User: The target is an EthD domain-containing protein from Paenibacillus, possibly just one domain of it. Where does this 71-residue minibinder sit on it?

Target sequence: MLVLTFHYKQGIPFDEAYYLNTHVALLSQKTVLEMGAAKYEVKKVLSSADGTTPRYSFIFSLYFETKEALEAFISDPRVQELKDDVANYYSGEQDIYIEEVVACSRDLLAKS

Starting binder: SRAALERQLARLEAEAAEILGRVDDTDRWREFVRLVGRARRMINAGADAERIEELLRELFDRLDEMKRDSQ

Co-folded model of the target and the binder:
């Protein structure tokens, strides 16, 4: 499982309502269905565990079953609409990472 | 009021989210979302309420058409 993650920096203007209700709910959701991503997640950073100001405010993760699916997504010109829309809700640069899931928990609750 | 316009827009967006998987015409969908984004920016900027209401009526009409065409 490969992951494309987008981090939005804390302390930069961020229109949360536009992001969640317009960009994610209508534009990202549609694109995910069309382009073969396995799922996405949006995480709001509530705090740092040590009480300091967190580096990020929101994290978007897009999951792909294969490297080929990830590469096809990154190179698809339709993704440009997602990139172009960022300026409508966030005035900074995103920190973007390509990740691989190399371990995950076993589902211990499924034993019942 | 501004709060009323925000509630209308949120309702429009929620209804759109329920049908997005059935809308096959990507260009039609993306033009619709572009106009929704414009409405949200107009509300945030304090634009004329009559102009916002007119845009919201157009957006609800477009959504209804997409609902009918996606049955």
């Amino acid at each position: 499982m490969l992951v494309l993650t987008f981090h939005y920096k804390q302390g930069i203007p961020f229109d949360e309502a536009y992001y969640l209700n317009t960009h994610v709910a209508l534009l990202s959701q549609k694109t995910v269905l069309e382009m073969g991503a396995a799922k996405y997640e949006v995480k709001k950073v509530l705090s740092s565990a040590d009480g300091t100001t967190p580096r990020y405010s929101f994290i978007f993760s897009l999951y792909f079953e294969t490297k080929e699916a990830l590469e096809a997504f990154i190179s698809d010109p339709r993704v440009q609409e997602l990139k172009d829309d960022v300026a409508n809700y966030y005035s900074g640069e995103q920190d973007i990472y390509i990740e691989e899931v190399v371990a995950c928990s076993r589902d211990l609750l499924a034993k019942s | 009021s501004r709060a009323a316009l925000e509630r209308q827009l949120a309702r429009l967006e929620a209804e759109a989210a329920e049908i997005l998987g059935r809308v096959d015409d990507t260009d039609r969908w993306r033009e619709f979302v572009r106009l929704v984004g414009r409405a949200r920016r107009m509300i945030n900027a304090g634009a004329d309420a009559e102009r916002i209401e007119e845009l919201l009526r157009e957006l609800f009409d477009r959504l209804d058409e997409m609902k009918r065409d996606s049955q």

Model: It lies across a mostly helical surface, where the target's Y18, T22, L26 and L27 are bordered by charged residues such as D15, K30, R78 and E81. The binder meets it with its first two helices and the loop between them. All structures and binding effects here come from computation rather than measurement.

User: What happens if the first step is L20R in the binder?

Model: It scores far below the starting design, which remains the current lead. L20, in helix 1, rests against the target's Q29, K30 and L33, and its backbone hydrogen-bonds to K30. With arginine, the binder has no reliable placement. A positive charge may be a poor neighbour for that lysine.

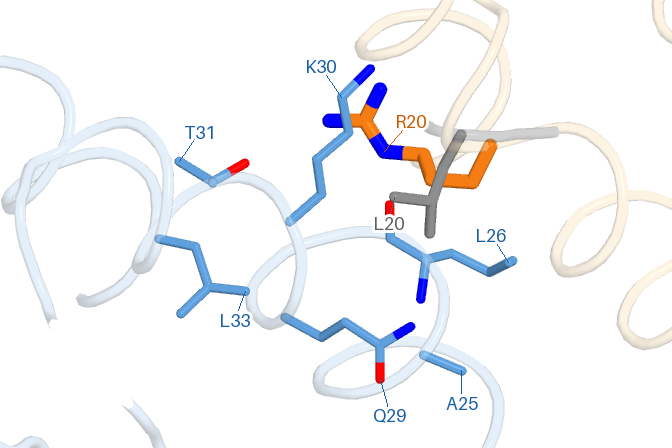
L20R near the target's Q29, K30 and L33, with the old side chain gray, the new one orange and target residues blue. Here and below, any dashes link polar atoms that lie close in one sampled model; the text follows the consensus of the predictions, so the two can differ.

User: What about E13Q, also in helix 1?

Model: That mutation is expected to hurt, so it is dropped. The binder's E13 touches the target's N21 and hydrogen-bonds to its T22. Glutamine is similar in size and can also hydrogen-bond, yet the variant's position is uncertain. The contacts do not explain why.

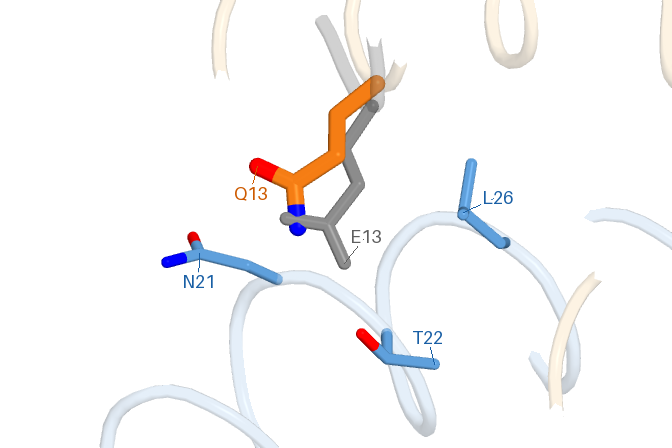
E13Q beside the target's N21, T22 and L26.

User: How does R30F in helix 2 fare?

Model: It scores far above the start and becomes the current lead. The binder's arginine lies against the target's R78 and E81, forming a salt bridge with E81. Phenylalanine gives up that bridge but still touches both residues and also reaches the target's L27 and T31. The ring probably covers nonpolar surface better, while removing a positive charge beside R78. Elsewhere, the binder's R40 and R41 gain hydrogen bonds to the target's T22 and N88, respectively, and the binder's T26 loses its bond to the target's E34.

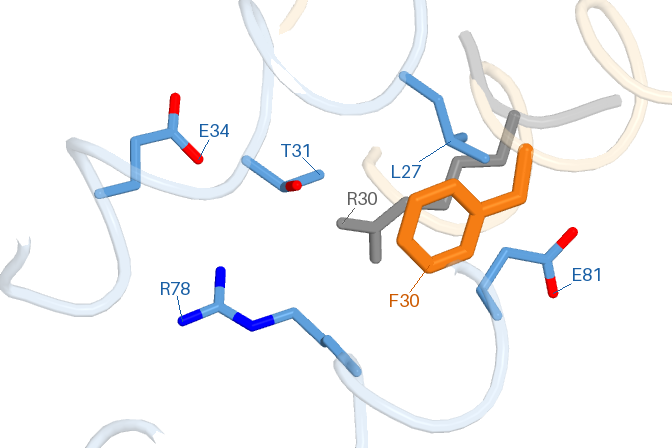
R30F among the target's L27, T31, R78 and E81.

User: What if V33Y and G37I are added together?

Model: The pair is expected to hurt greatly, and neither is kept. In helix 2, V33 sits against the target's L26 and L27. Tyrosine retains those contacts, reaches the target's T22 and hydrogen-bonds to its Y18 and D85. The binder's G37 only grazes the target's Y18 and T22, whereas isoleucine settles against Y18. However, the binder's E13, R40 and R41 each lose a contact, so the added bulk may shift how the helices sit.

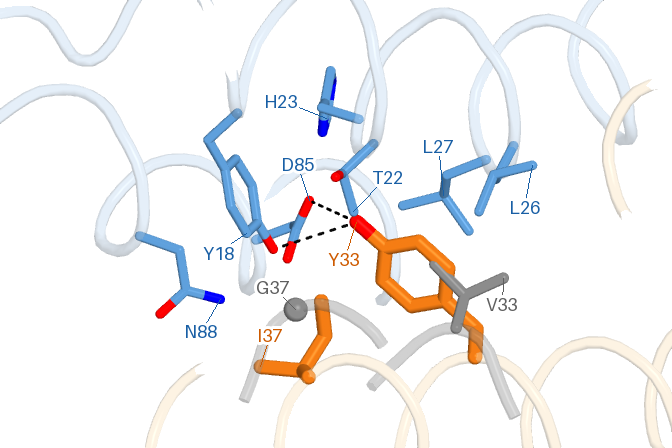
V33Y and G37I with the target's Y18, T22, L26, L27 and D85.

User: And L20Q with F30K?

Model: This scores far below the current lead, which stays. No dependable binding arrangement emerges. The binder gives up both the leucine against the target's Q29 and K30 and the ring against its L27 and T31. Polar replacements plausibly suit these spots less well, though their effects cannot be separated.

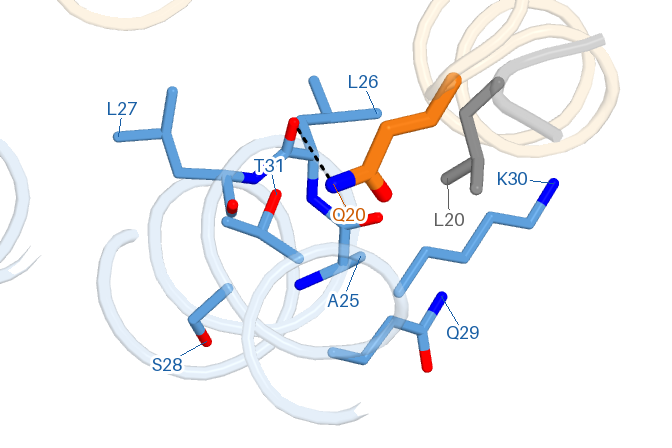
L20Q near the target's L26, Q29 and K30.

User: What does L20R alone do with F30 in place?

Model: It is again expected to hurt badly, so leucine stays. This time the arginine has a defined position, hydrogen-bonding to the target's T31 and L26 backbone, but its charge is close to the target's K30. That lysine gains bonds to the binder's G21 backbone and D24 while losing contact with the binder's W29. The new polar bonds apparently do not repay the repulsion and lost packing.

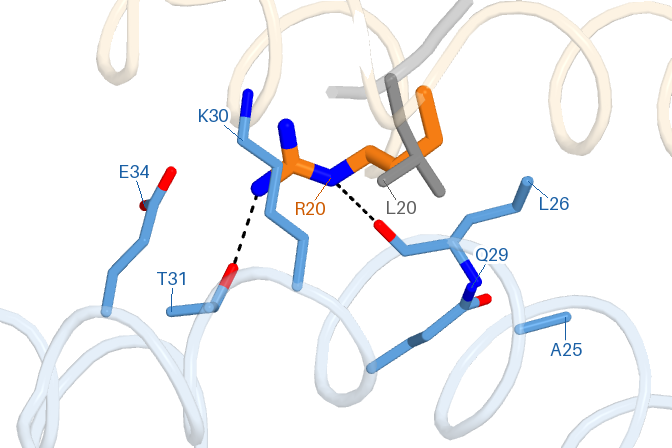
L20R with the target's L26, K30 and T31.

User: How about L20Y together with R34I?

Model: The variant scores far below the current lead and is discarded. It cannot be placed with any certainty. Tyrosine may be too bulky for the leucine's spot by the target's Q29 and K30, and isoleucine removes the salt bridge from the binder's R34, in helix 2, to the target's E81. Either could be responsible.

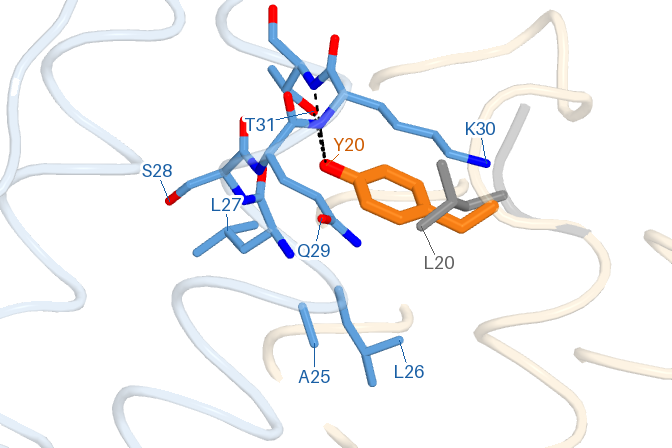
L20Y beside the target's L26, Q29 and K30.

User: What comes of G37K and R40P?

Model: Together they are expected to hurt severely and are not carried forward. In the current lead, R40 touches the target's A17 and Y18 and hydrogen-bonds to its T22. Proline cannot make that bond and tends to disrupt helices, while lysine adds a long charged chain where the binder's G37 passes close to the target. Either might explain why no clear complex is predicted.

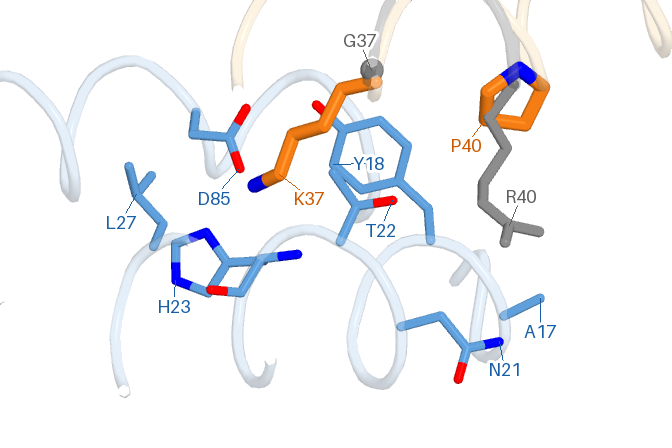
R40P and G37K, laid onto the earlier design's pose, near the target's A17, Y18 and T22.

User: What does V23Q do in the binder's loop?

Model: It scores far below the current lead, so valine is retained. Both residues make the same backbone hydrogen bond to the target's K30. The binder's R40 loses its bond to the target's T22, while the binder's T26 regains one to the target's E34. These small shifts do not account for so large a drop.

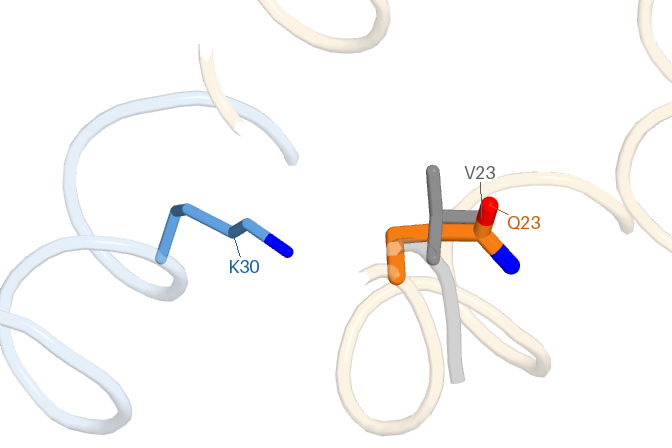
V23Q next to the target's K30.

User: Suppose the next step combines E13I and E18A.

Model: That is expected to help, and both join F30 in the current lead. Isoleucine loses the glutamate's hydrogen bond to the target's T22 but keeps contact with its N21 and adds its L26. Binder position 18, also in helix 1, has no lasting target contact either way. The binder's V36 now meets the target's T22, and the binder's R40 trades the target's A17 and T22 for a salt bridge with D15. Nonpolar cover for L26 is a plausible benefit, but neither mutation is tested alone.

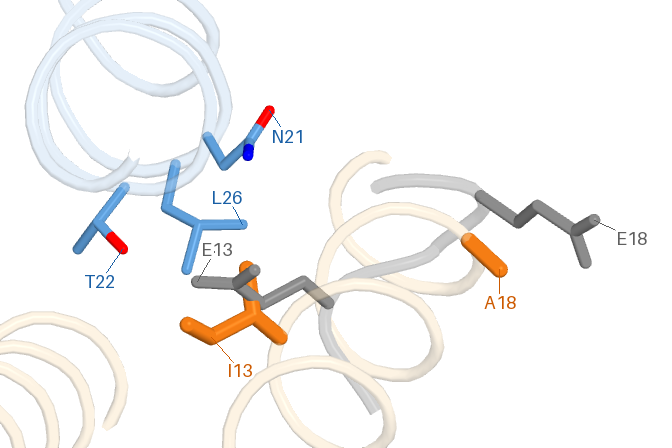
E13I and E18A, with the target's N21, T22 and L26.

User: And G21L in helix 1?

Model: It scores far below the current lead and is left out. The glycine has no consistent target contact, and leucine only brushes the target's K30. Meanwhile, the binder's A16 loses the target's L26, and the binder's R40 loses its salt bridge. Glycine may allow a backbone shape that suits the nearby loop.

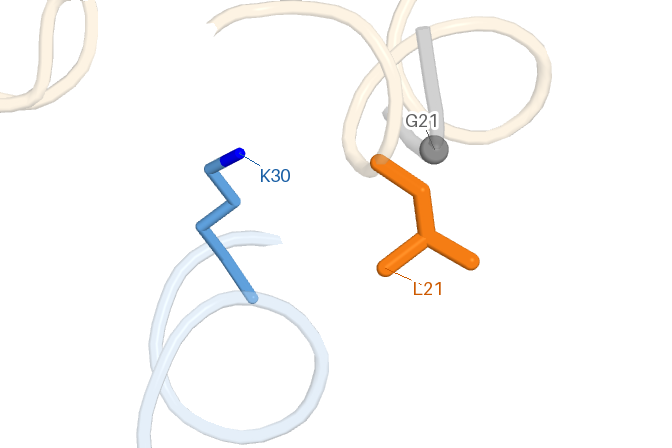
G21L near the target's K30.

User: What about swapping aromatic rings with W29Y?

Model: The swap is expected to hurt a great deal, so tryptophan stays. From helix 2, W29 hydrogen-bonds to the backbone of the target's L26 and nestles against that leucine and the target's K30. With tyrosine, the binder's location becomes unclear. The smaller ring probably cannot supply both the bond and the packing in the same geometry.

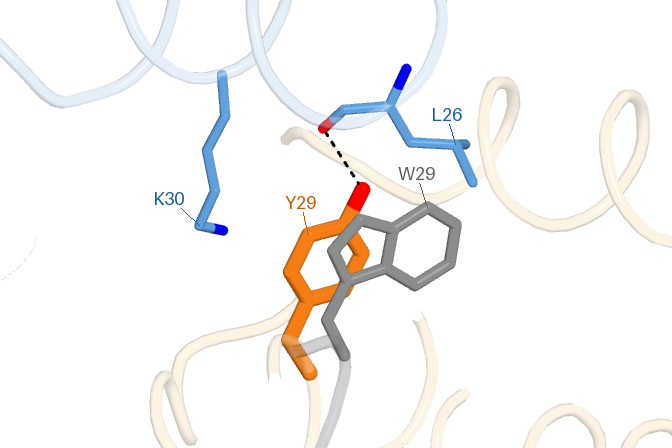
W29Y with the target's L26 and K30.

User: How does R57Q in helix 3 compare?

Model: It scores below the current lead and is dropped. Neither residue holds a contact with the target. The binder's F30 loses the target's T31, and the binder's T26 gains a hydrogen bond to the target's E34. Any effect seems indirect, and its cause is unclear.

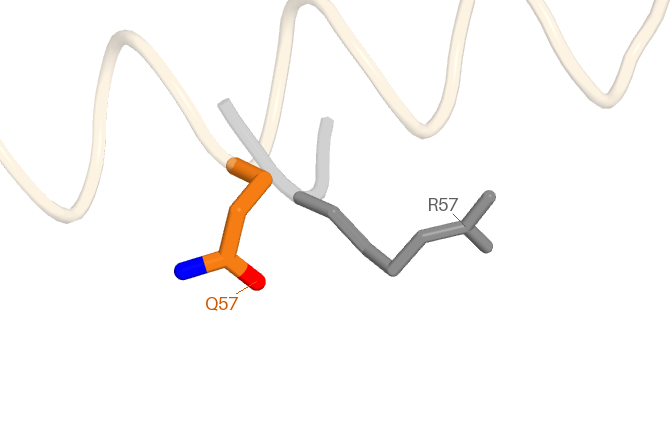
R57Q, with no target residue close enough to draw.

User: What happens with L20R plus F30N?

Model: This combination scores far below the current lead, which is unchanged. The prediction settles on no trustworthy arrangement. Arginine brings positive charge toward the target's K30, and the small, polar asparagine is unlikely to replace the ring's contacts with the target's L27, T31, R78 and E81.

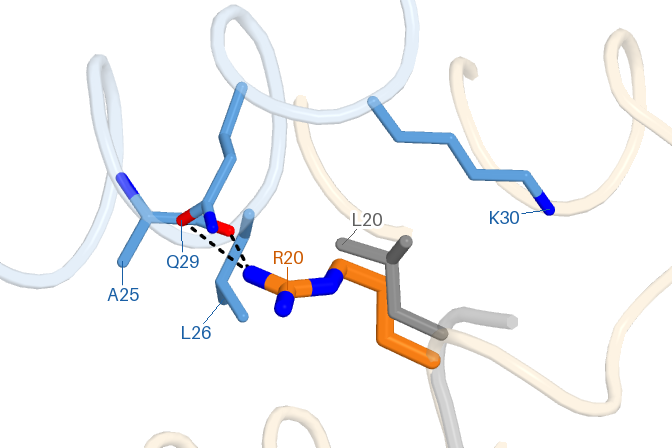
L20R near the target's A25, L26, Q29 and K30.

User: And L20R paired with E54A?

Model: The pair is expected to hurt and is not adopted. Arginine again hydrogen-bonds to the target's T31 and L26 backbone, close to the like charge of its K30. The binder's W29, V33 and V36 lose contact with the target's K30, L26 and T22, respectively. Binder position 54, in helix 3, stays off the interface, so the contacts do not explain why this drop is milder than in the other L20R steps.

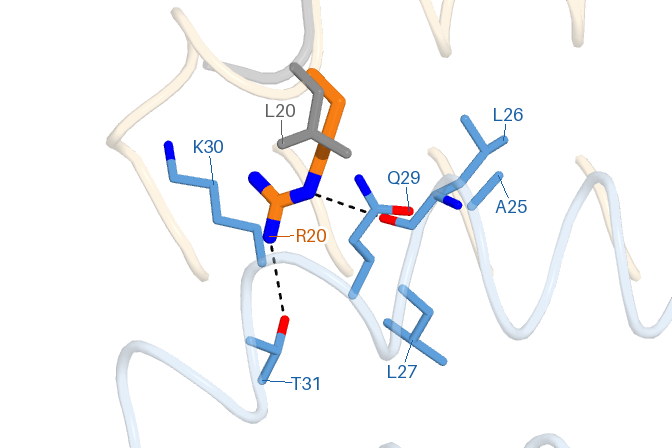
L20R among the target's L26, Q29, K30 and T31.

User: What if L20R comes with R62Q instead?

Model: That scores far below the current lead, and neither mutation is kept. The binder's R20 makes the same hydrogen bonds beside the same lysine, and its W29, V33 and V36 lose the same contacts. Binder position 62, in helix 3, has no regular partner on the target before or after.

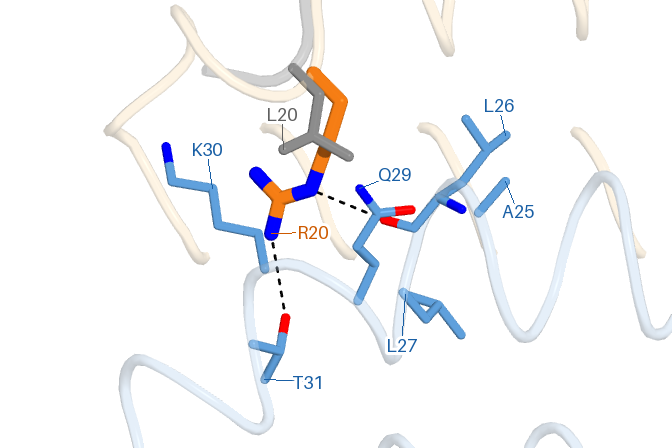
L20R alongside the target's L26, K30 and T31.

User: How does L35G turn out?

Model: It is expected to hurt, so leucine remains. Neither residue engages the target steadily, but glycine may loosen helix 2. Although some contacts appear elsewhere, that helix's F30 and V36 lose the target's T31 and T22, and its R40 loses the salt bridge to the target's D15.

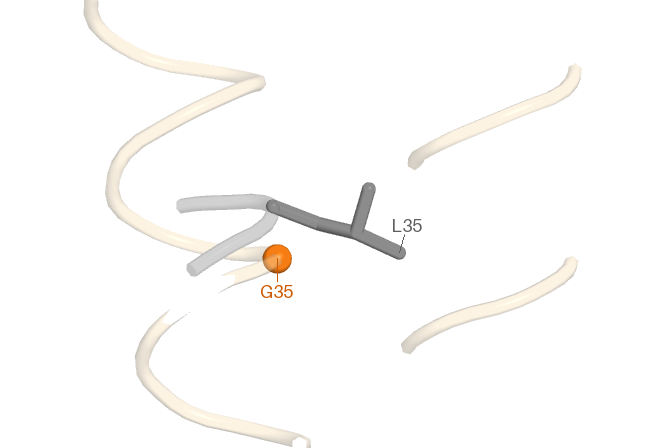
L35G, with no target residue near enough to show.

User: What do V36Y and R41L do together?

Model: They score far below the current lead and are set aside. In helix 2, tyrosine touches the target's T22 as valine does, while leucine loses arginine's hydrogen bond to the target's N88 and hardly reaches it. The binder's I13 also loses the target's N21, and the binder's A16 and L20 lose the target's L26. This suggests that helix 1 is displaced, though neither mutation can be singled out.

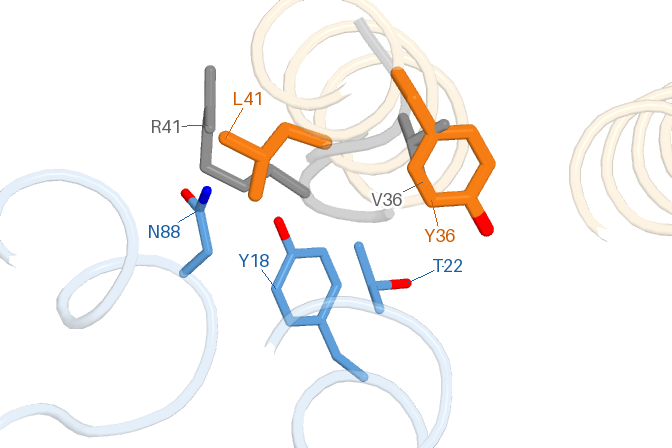
V36Y and R41L with the target's Y18, T22 and N88.

User: Which design is best overall?

Model: The one carrying E13I, E18A and R30F. It scores far above the start, and its interface is predicted with confidence.

Final binder: SRAALERQLARLIAEAAAILGRVDDTDRWFEFVRLVGRARRMINAGADAERIEELLRELFDRLDEMKRDSQ

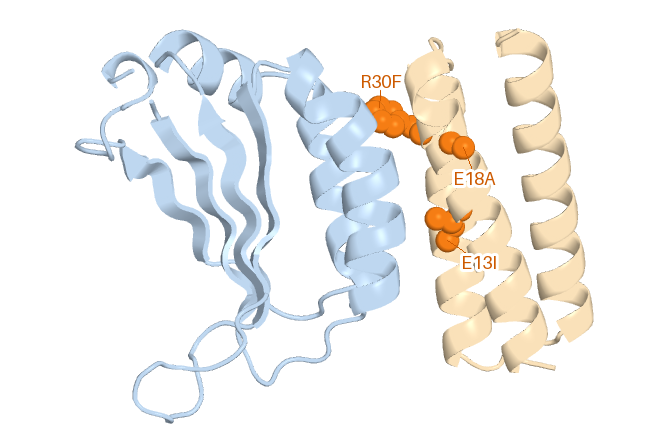
The whole final complex, with the target pale blue, the binder pale orange and the side chains changed by E13I, E18A and R30F as orange spheres.

User: What does this target want from a binder?

Model: The predictions favor nonpolar cover over the target's L26 and L27 and along its K30. On the binder, that means phenylalanine at 30, the clearest single gain, leucine at 20 and tryptophan at 29 with its hydrogen bond to the target's backbone. Isoleucine at 13 and the compact A16, V33 and V36 complete the patch. Around it, the favored binder keeps polar partners: R34 for the target's E81, R40 and N44 for the target's D15, and R41 for the target's N88.

The predictions disfavor arginine at binder position 20, even when it adds hydrogen bonds, and the replacements tried at G21 and V23 around the loop. Bulkier residues at 33, 36 and 37, polar ones at 30 and proline at 40 also look unfavorable, though those mutations come in pairs. Away from the interface, the binder's L35 and R57 are predicted to be worth keeping.